The target is glycine cleavage system protein H from Bacteroidota.

Target sequence: MKNKESGAKDLYYTKDHEWIDFQGSVAYVGISHFKLTGFKEIQQVIFNDLTGFKQKGESIAAIKYNDYQVEVTMPVDGKMVKVNTDLLYGNQNLLLNHAETIGWVALIAPSQPFERNDLLLPKQYQMNGKSKYAK

Starting minibinder: MSLSKEDLEELGELLQDFFSANPIGRKLVKEYKEAVKRGDEKKVEDILIDEILPVFKEAGFKNEDILDILKEVEKERNQ

The two are predicted to dock like this:
Amino acid sequence: MKNKESGAKDLYYTKDHEWIDFQGSVAYVGISHFKLTGFKEIQQVIFNDLTGFKQKGESIAAIKYNDYQVEVTMPVDGKMVKVNTDLLYGNQNLLLNHAETIGWVALIAPSQPFERNDLLLPKQYQMNGKSKYAK
Amino acid sequence: MSLSKEDLEELGELLQDFFSANPIGRKLVKEYKEAVKRGDEKKVEDILIDEILPVFKEAGFKNEDILDILKEVEKERNQ
């Protein structure tokens, strides 16, 4: 039987199309496919800080395409541990093709690694629009 | 189109929330909401089916309420 849901992932989303996968005291952070709607390529990914503390909602990366830019924001309070250097050295199109797998953006150490406040389970994220808007 | 103006406005708010952090998405939603406001049903259908529906289909990600609404609009346009 497939056991992926019980084995490896502890996956949540923000309403702004970031994902976070908790792996004990650290977590991988990335973006969903919808974050880059309309982007045909990625010309640059810029990290303001490669390490250090970030508050929830602070920008951790800017993704550029022509005159457009989106900000990847920190899903929870925590410390930036490292960034995905593939995004710096010519492989940034991983964010278009493999965003929810090998196209992660940052590894972080959440300040409260067991709290899930304001995060969406995958099913909640998939139903996002209507029921979340009604609140 | 079978959707009321009220339904189209509610959909516009859902799409605005969904795309709020993406500047291309924001421009598209603004154009959609303006078309709804002026009653341009053809433009509304074209945006929903030609611009928005493919995003949800290509992702494999499901928001079942939005996707079902968009598929019904596509069916009506093709009739």
């Amino acid at each position: 039987m497939k056991n992926k849901e019980s084995g490896a992932k502890d996956l949540y989303y923000t309403k702004d199309h970031e994902w976070i996968d908790f792996q004990g005291s650290v977590a991988y952070v990335g973006i969903s496919h919808f974050k880059l709607t309309g982007f045909k390529e990625i010309q640059q990914v810029i990290f303001n800080d490669l390490t250090g503390f970030k508050q929830k909602g602070e920008s951790i990366a800017a993704i550029k395409y022509n005159d457009y830019q989106v900000e990847v924001t920190m899903p929870v309070d925590g410390k930036m541990v490292k960034v995905n250097t593939d995004l710096l050295y010519g492989n940034q199109n991983l964010l278009l093709n493999h965003a929810e797998t090998i196209g992660w953006v940052a590894l972080i150490a959440p300040s409260q690694p067991f709290e899930r406040n304001d995060l969406l389970l995958p099913k909640q994220y998939q139903m996002n629009g209507k029921s979340k808007y009604a609140k | 189109m079978s959707l009321s103006k009220e339904d189209l406005e509610e959909l516009g708010e859902l799409l605005q929330d969904f795309f709020s952090a993406n500047p291309i998405g924001r421009k598209l939603v603004k154009e959609y909401k303006e078309a709804v406001k002026r009653g341009d049903e053809k433009k509304v259908e074209d945006i929903l089916i030609d611009e928005i529906l493919p995003v949800f289909k290509e992702a494999g990600f499901k928001n079942e309420d939005i996707l079902d609404i968009l598929k019904e609009v596509e069916k009506e346009r093709n009739q």

Every structure and binding outcome here is a prediction from a computed model, not a measurement.

The first step changes N22→S in the loop after the binder's first helix. With serine there, the binder's hold on the target is predicted to tighten. Asparagine hydrogen-bonds to the backbone of the target's K35 and T37, while serine keeps the T37 bond and rests against both residues. The binder shifts, bringing its A21 against the target's H17 and K35 and its F19 against the target's F34, although its F18 loses touch with H17. The shorter side chain may let the loop settle closer while still bonding to the backbone. This design becomes the baseline.

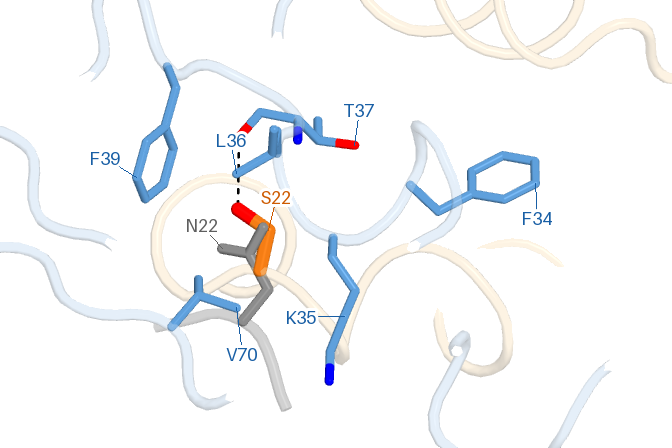
N22→S, with the old side chain in gray, the new one in orange and target residues, including K35, L36 and T37, in blue. Only one of the repeated predictions is pictured each time, with dashes for its possible hydrogen bonds; only those that persist from model to model count as bonds in the text.

Next, F18→R in the first helix appears inconsequential for predicted binding. Phenylalanine lies against the target's F34 and Q126. Arginine keeps those contacts, reaches Y125 and hydrogen-bonds to the backbone of Y125 and Q126. Those bonds may only repay the cost of drawing a charged group out of water. The baseline keeps F18.

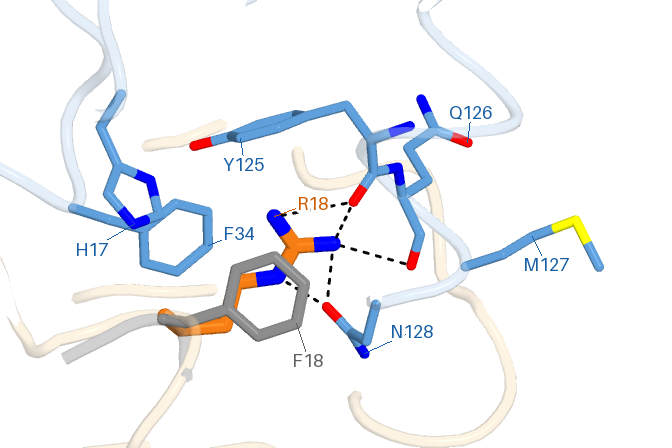
F18→R near the target's F34, Y125 and Q126.

The third step pairs L14→E in the first helix with F56→W in the third. In the modelled complex, this variant binds more favorably than the baseline. Position 14 has no steady target contact before or after, and tryptophan gives up phenylalanine's contact with the target's F34. The binder also repositions: its A21 meets F34 and its A59 backbone bonds to the target's H33, while its F18 and F19 come away from F34. The benefit may lie in this new seating, but neither change can be credited alone. Both are carried forward.

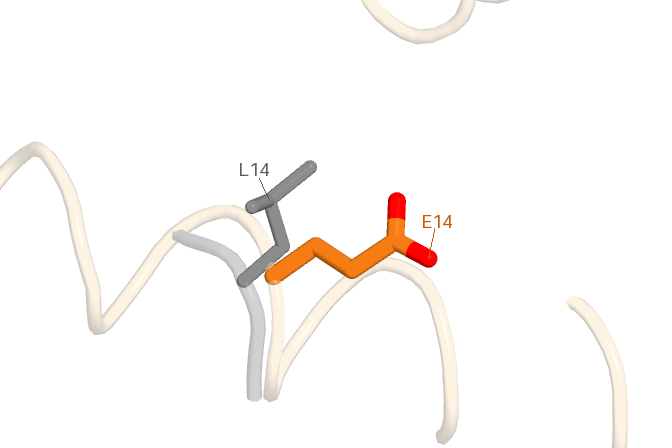
L14→E, with the old binder laid onto the new pose and no target residue close enough to draw.

Bearing F19→E in the first helix and V55→L in the third, the binder is predicted to bind far less strongly. In the baseline, its F19 has no steady target contact and its V55 only grazes the target's T37 and G38. The variant cannot be placed reliably on the target, so there are no new contacts to show which change is responsible. Neither is kept.

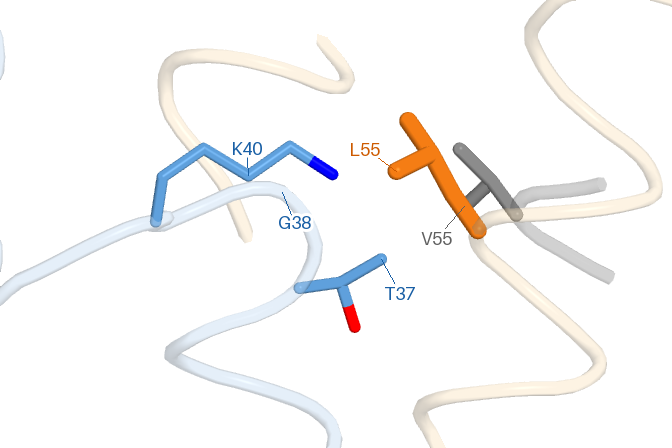
V55→L near the target's T37, G38 and K40.

Changing S22→Y and P23→Y, where the loop enters the second helix, gives a large loss in predicted affinity. In the baseline, serine nestles against the target's K35, L36 and T37 and bonds to the T37 backbone, while proline sits against the target's F39, Y68 and V70. With the tyrosines, no convincing complex emerges. Their rings probably cannot fit this close-set region, and losing proline may also loosen the turn. The baseline stands.

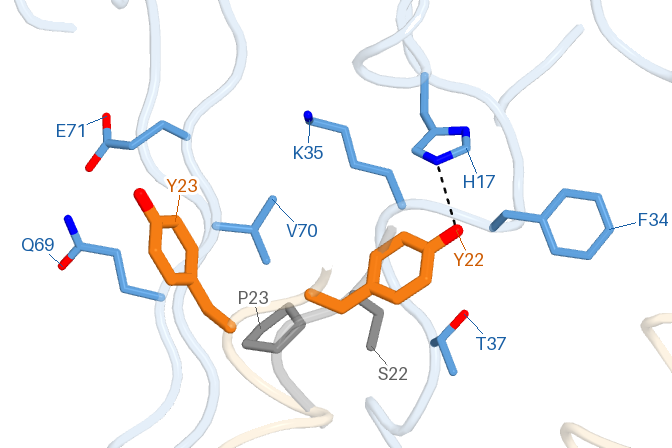
S22→Y and P23→Y among target residues including K35, T37, Q69 and V70.

For the variant with F18→G in the first helix and I24→Q in the second, we'd expect much weaker binding than the baseline's. The binder's F18 has no steady contact at this stage, but its I24 tucks against the target's G38, F39, Y65 and Y68. The variant has no dependable binding position. A polar amide seems a poor match for that aromatic patch, and glycine could weaken the helix, so either change might be responsible. Both are dropped.

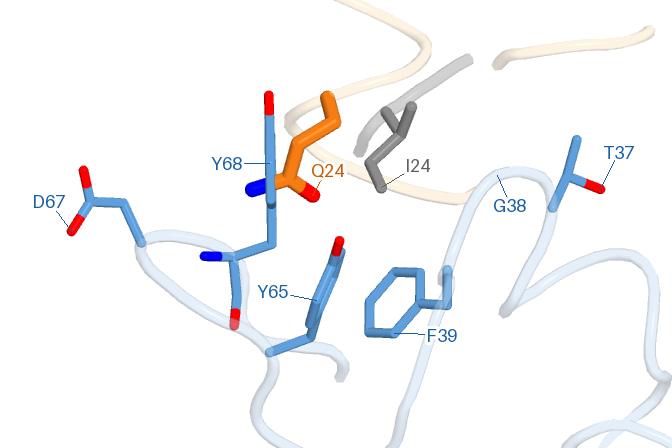
I24→Q, laid onto the earlier design's pose, near the target's G38, F39, Y65 and Y68.

With A21→G in the loop and N78→K in the fourth helix, the binder's predicted hold loosens sharply. Alanine touches the target's H17 and F34, whereas the binder's N78 has no steady partner on the target. The model cannot settle on a placement for the variant. Glycine is the likelier cause, since it removes the methyl side chain and makes the loop more flexible, but this step does not separate the changes. The baseline stays as it is.

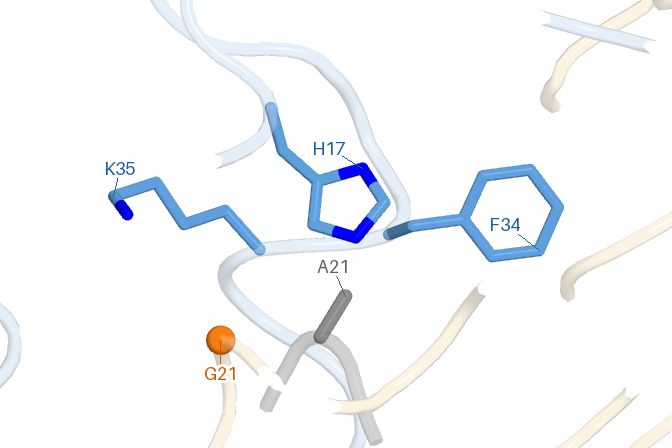
A21→G beside the target's H17, F34 and K35.

The eighth step restores two starting residues, E14→L in the first helix and S22→N in the loop, and appears strongly detrimental to predicted binding. Leucine only brushes the target's N128 and K130. Asparagine bonds to the backbone of the target's K35 and T37, but the binder shifts. Its F18 and F19 regain the target's F34, while its A21 loses H17 and F34 and its P23 loses F39. This suggests that the loop's fit matters more than added hydrogen bonding. E14 and S22 stay.

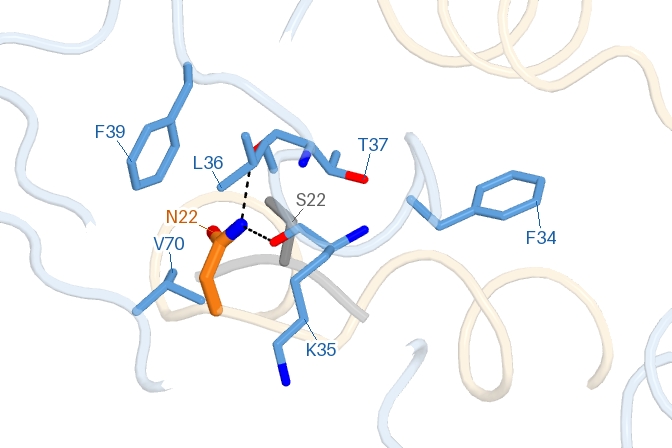
S22→N near the target's K35, T37, F39 and V70.

Next come F18→S in the first helix and K62→I in the loop after the third. In the model, this variant binds less favorably than the baseline. Serine picks up a contact with the target's F34, and position 62 has no steady contact with either side chain. As the binder moves, its F19 and V55 also reach F34, but its A59 loses the backbone bond to the target's H33. That loss may outweigh the new packing, though it cannot be traced to either change. Neither is retained.

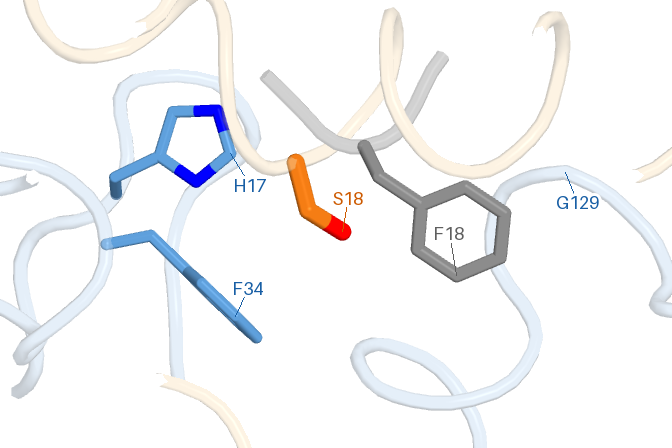
F18→S near the target's H17, F34 and G129.

Carrying F19→E alone in its first helix, the binder is predicted to bind far more weakly. No trustworthy arrangement of the complex emerges, and the contacts don't explain why, since the baseline's F19 has no steady hold on the target. The ring may support the binder's own hydrophobic packing in a way that charged glutamate cannot. This change is enough to account for the fourth step's result, which leaves the effect of V55→L open. F19 stays.

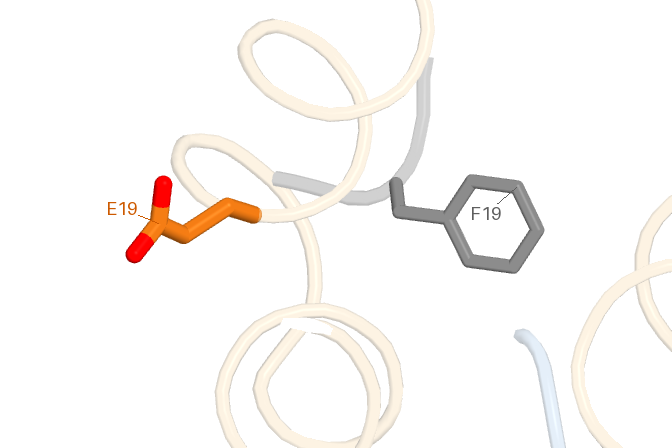
F19→E, laid onto the earlier design's pose, with no target residue close enough to draw.

The change D17→N, also in the first helix, leaves predicted affinity about level. Aspartate has no steady target contact, and asparagine merely skims the target's K130. Removing the negative charge while keeping the shape seems to matter little at this fringe of the interface. The baseline keeps D17.

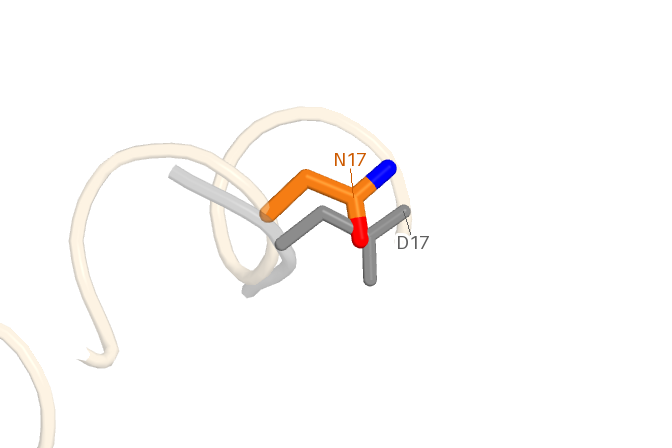
D17→N, with no target residue near enough to be shown.

For E64→D in the fourth helix, we'd expect binding on par with the baseline's. Neither side chain makes lasting contact with the target. The change shortens the side chain and preserves its charge, so the target probably sees much the same surface. It is not carried forward.

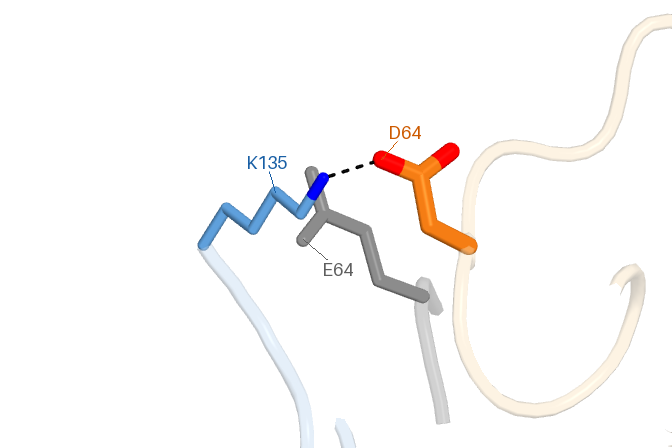
E64→D with the target's K135.

When S22→N and K62→N are both present, in their separate loops, the binder's predicted grip weakens. The binder's N62 rests against the target's Q126 and forms a backbone-to-backbone hydrogen bond with it, where lysine has no steady contact. Its N22 again bonds to the backbone of the target's K35 and T37. But the binder shifts, pulling its A21 off the target's F34 and its P23 off F39 and V70. The disturbed loop packing plausibly costs more than the Q126 contact returns. The pair is set aside.

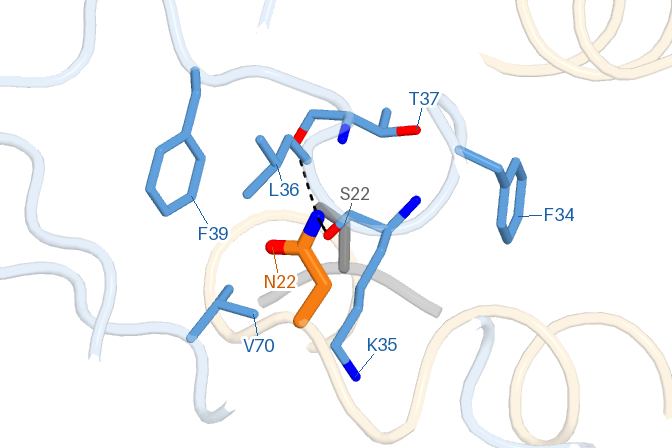
S22→N with the target's F34, K35, T37, F39 and V70.

On its own, S22→N appears highly detrimental to predicted binding. Asparagine makes its familiar bonds to the target's backbone, while the binder's A21 loses the target's H17 and F34 and its P23 loses F39. With the change isolated, the likeliest reading is that serine's small size lets its neighbors pack. The milder loss in the previous step also hints that K62→N helps, at least alongside N22. Serine stays.

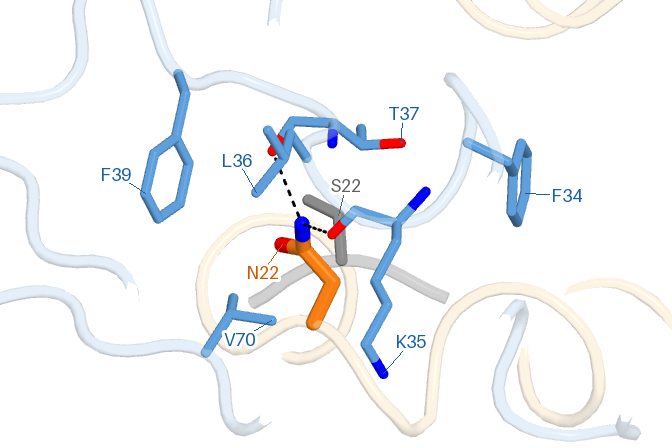
S22→N beside target residues including K35, L36 and T37.

The next step combines V55→L in the third helix with K62→N in the following loop. In the computed complex, this variant binds more favorably than the baseline. Where valine only grazes the target's T37 and G38, the longer leucine settles against them. The binder's N62 lightly touches the target's Q126, and its F19 regains contact with T37. Leucine's extra reach may fill a gap there, although asparagine could share the credit. Both changes join the baseline.

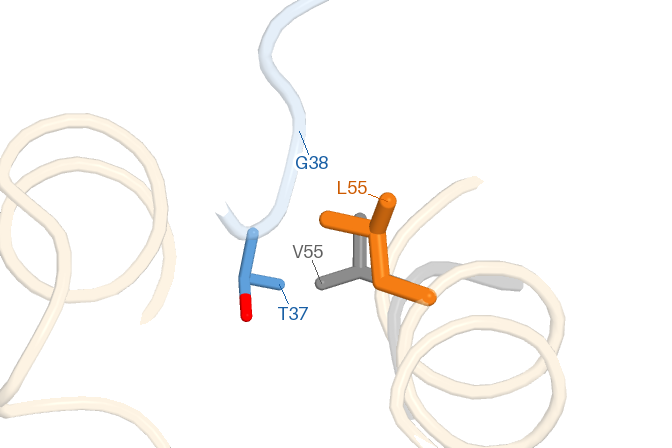
V55→L beside the target's T37 and G38.

Bearing D17→T and F19→V in its first helix, the binder is expected to bind less strongly. Position 17 has no steady target contact either way. Valine loses phenylalanine's contact with the target's T37, while the binder's E58 gains a hydrogen bond to the backbone of the target's G38. Valine is hydrophobic but may be too small to replace the ring, and both new residues are branched near the backbone, which tends to suit helices poorly. Neither is kept.

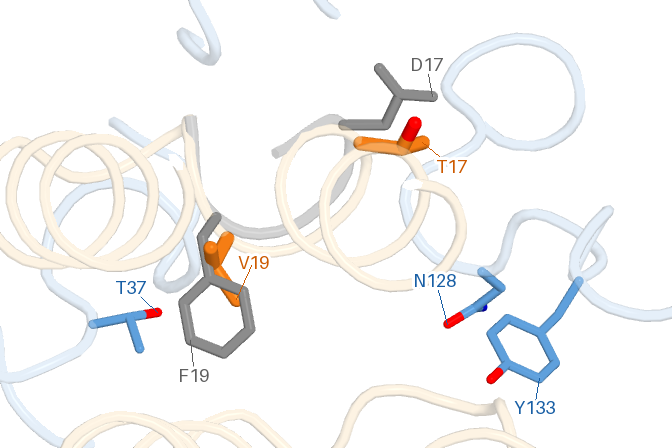
D17→T and F19→V with the target's T37, N128 and Y133.

The best design overall carries L14→E, N22→S, V55→L, F56→W and K62→N. It is predicted to bind far better than the starting design, with a confidently modelled interface.

Final sequence: MSLSKEDLEELGEELQDFFSASPIGRKLVKEYKEAVKRGDEKKVEDILIDEILPLWKEAGFNNEDILDILKEVEKERNQ

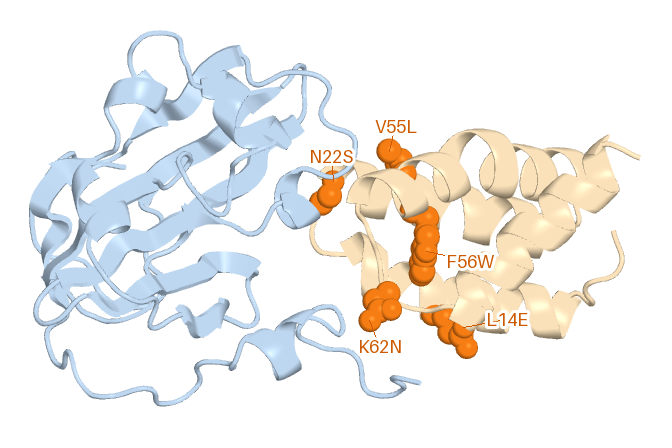
The whole final complex, with the target in pale blue, the binder in pale orange and side chains that differ from the start as orange spheres.

Against this target, the predictions favor a compact, closely fitted turn at binder positions 21 to 24. Alanine at 21 lies against the target's H17, F34 and K35. Serine at 22 bonds to the target's T37 backbone and is the best-supported choice, beating asparagine in both directions of the swap. Proline at 23 and isoleucine at 24 offer nonpolar surfaces to the patch formed by the target's F39, Y65, Y68 and V70, although the evidence for positions 21, 23 and 24 comes only from paired changes.

Around that turn, the predictions favor hydrophobic cover for the target's T37, from the binder's F19 and L55, and for the target's F34, from the binder's A59 and F61, with the A59 backbone also bonding to the target's H33. The binder's E14, W56, L55 and N62 arrive in pairs, so their separate contributions remain uncertain, while positions 17 and 64 tolerate conservative swaps. The models argue against glutamate at 19 and, less directly, against bulky rings or glycine in the turn and a polar side chain at 24. They also suggest avoiding extra hydrogen bonds that come at the expense of the turn's close packing.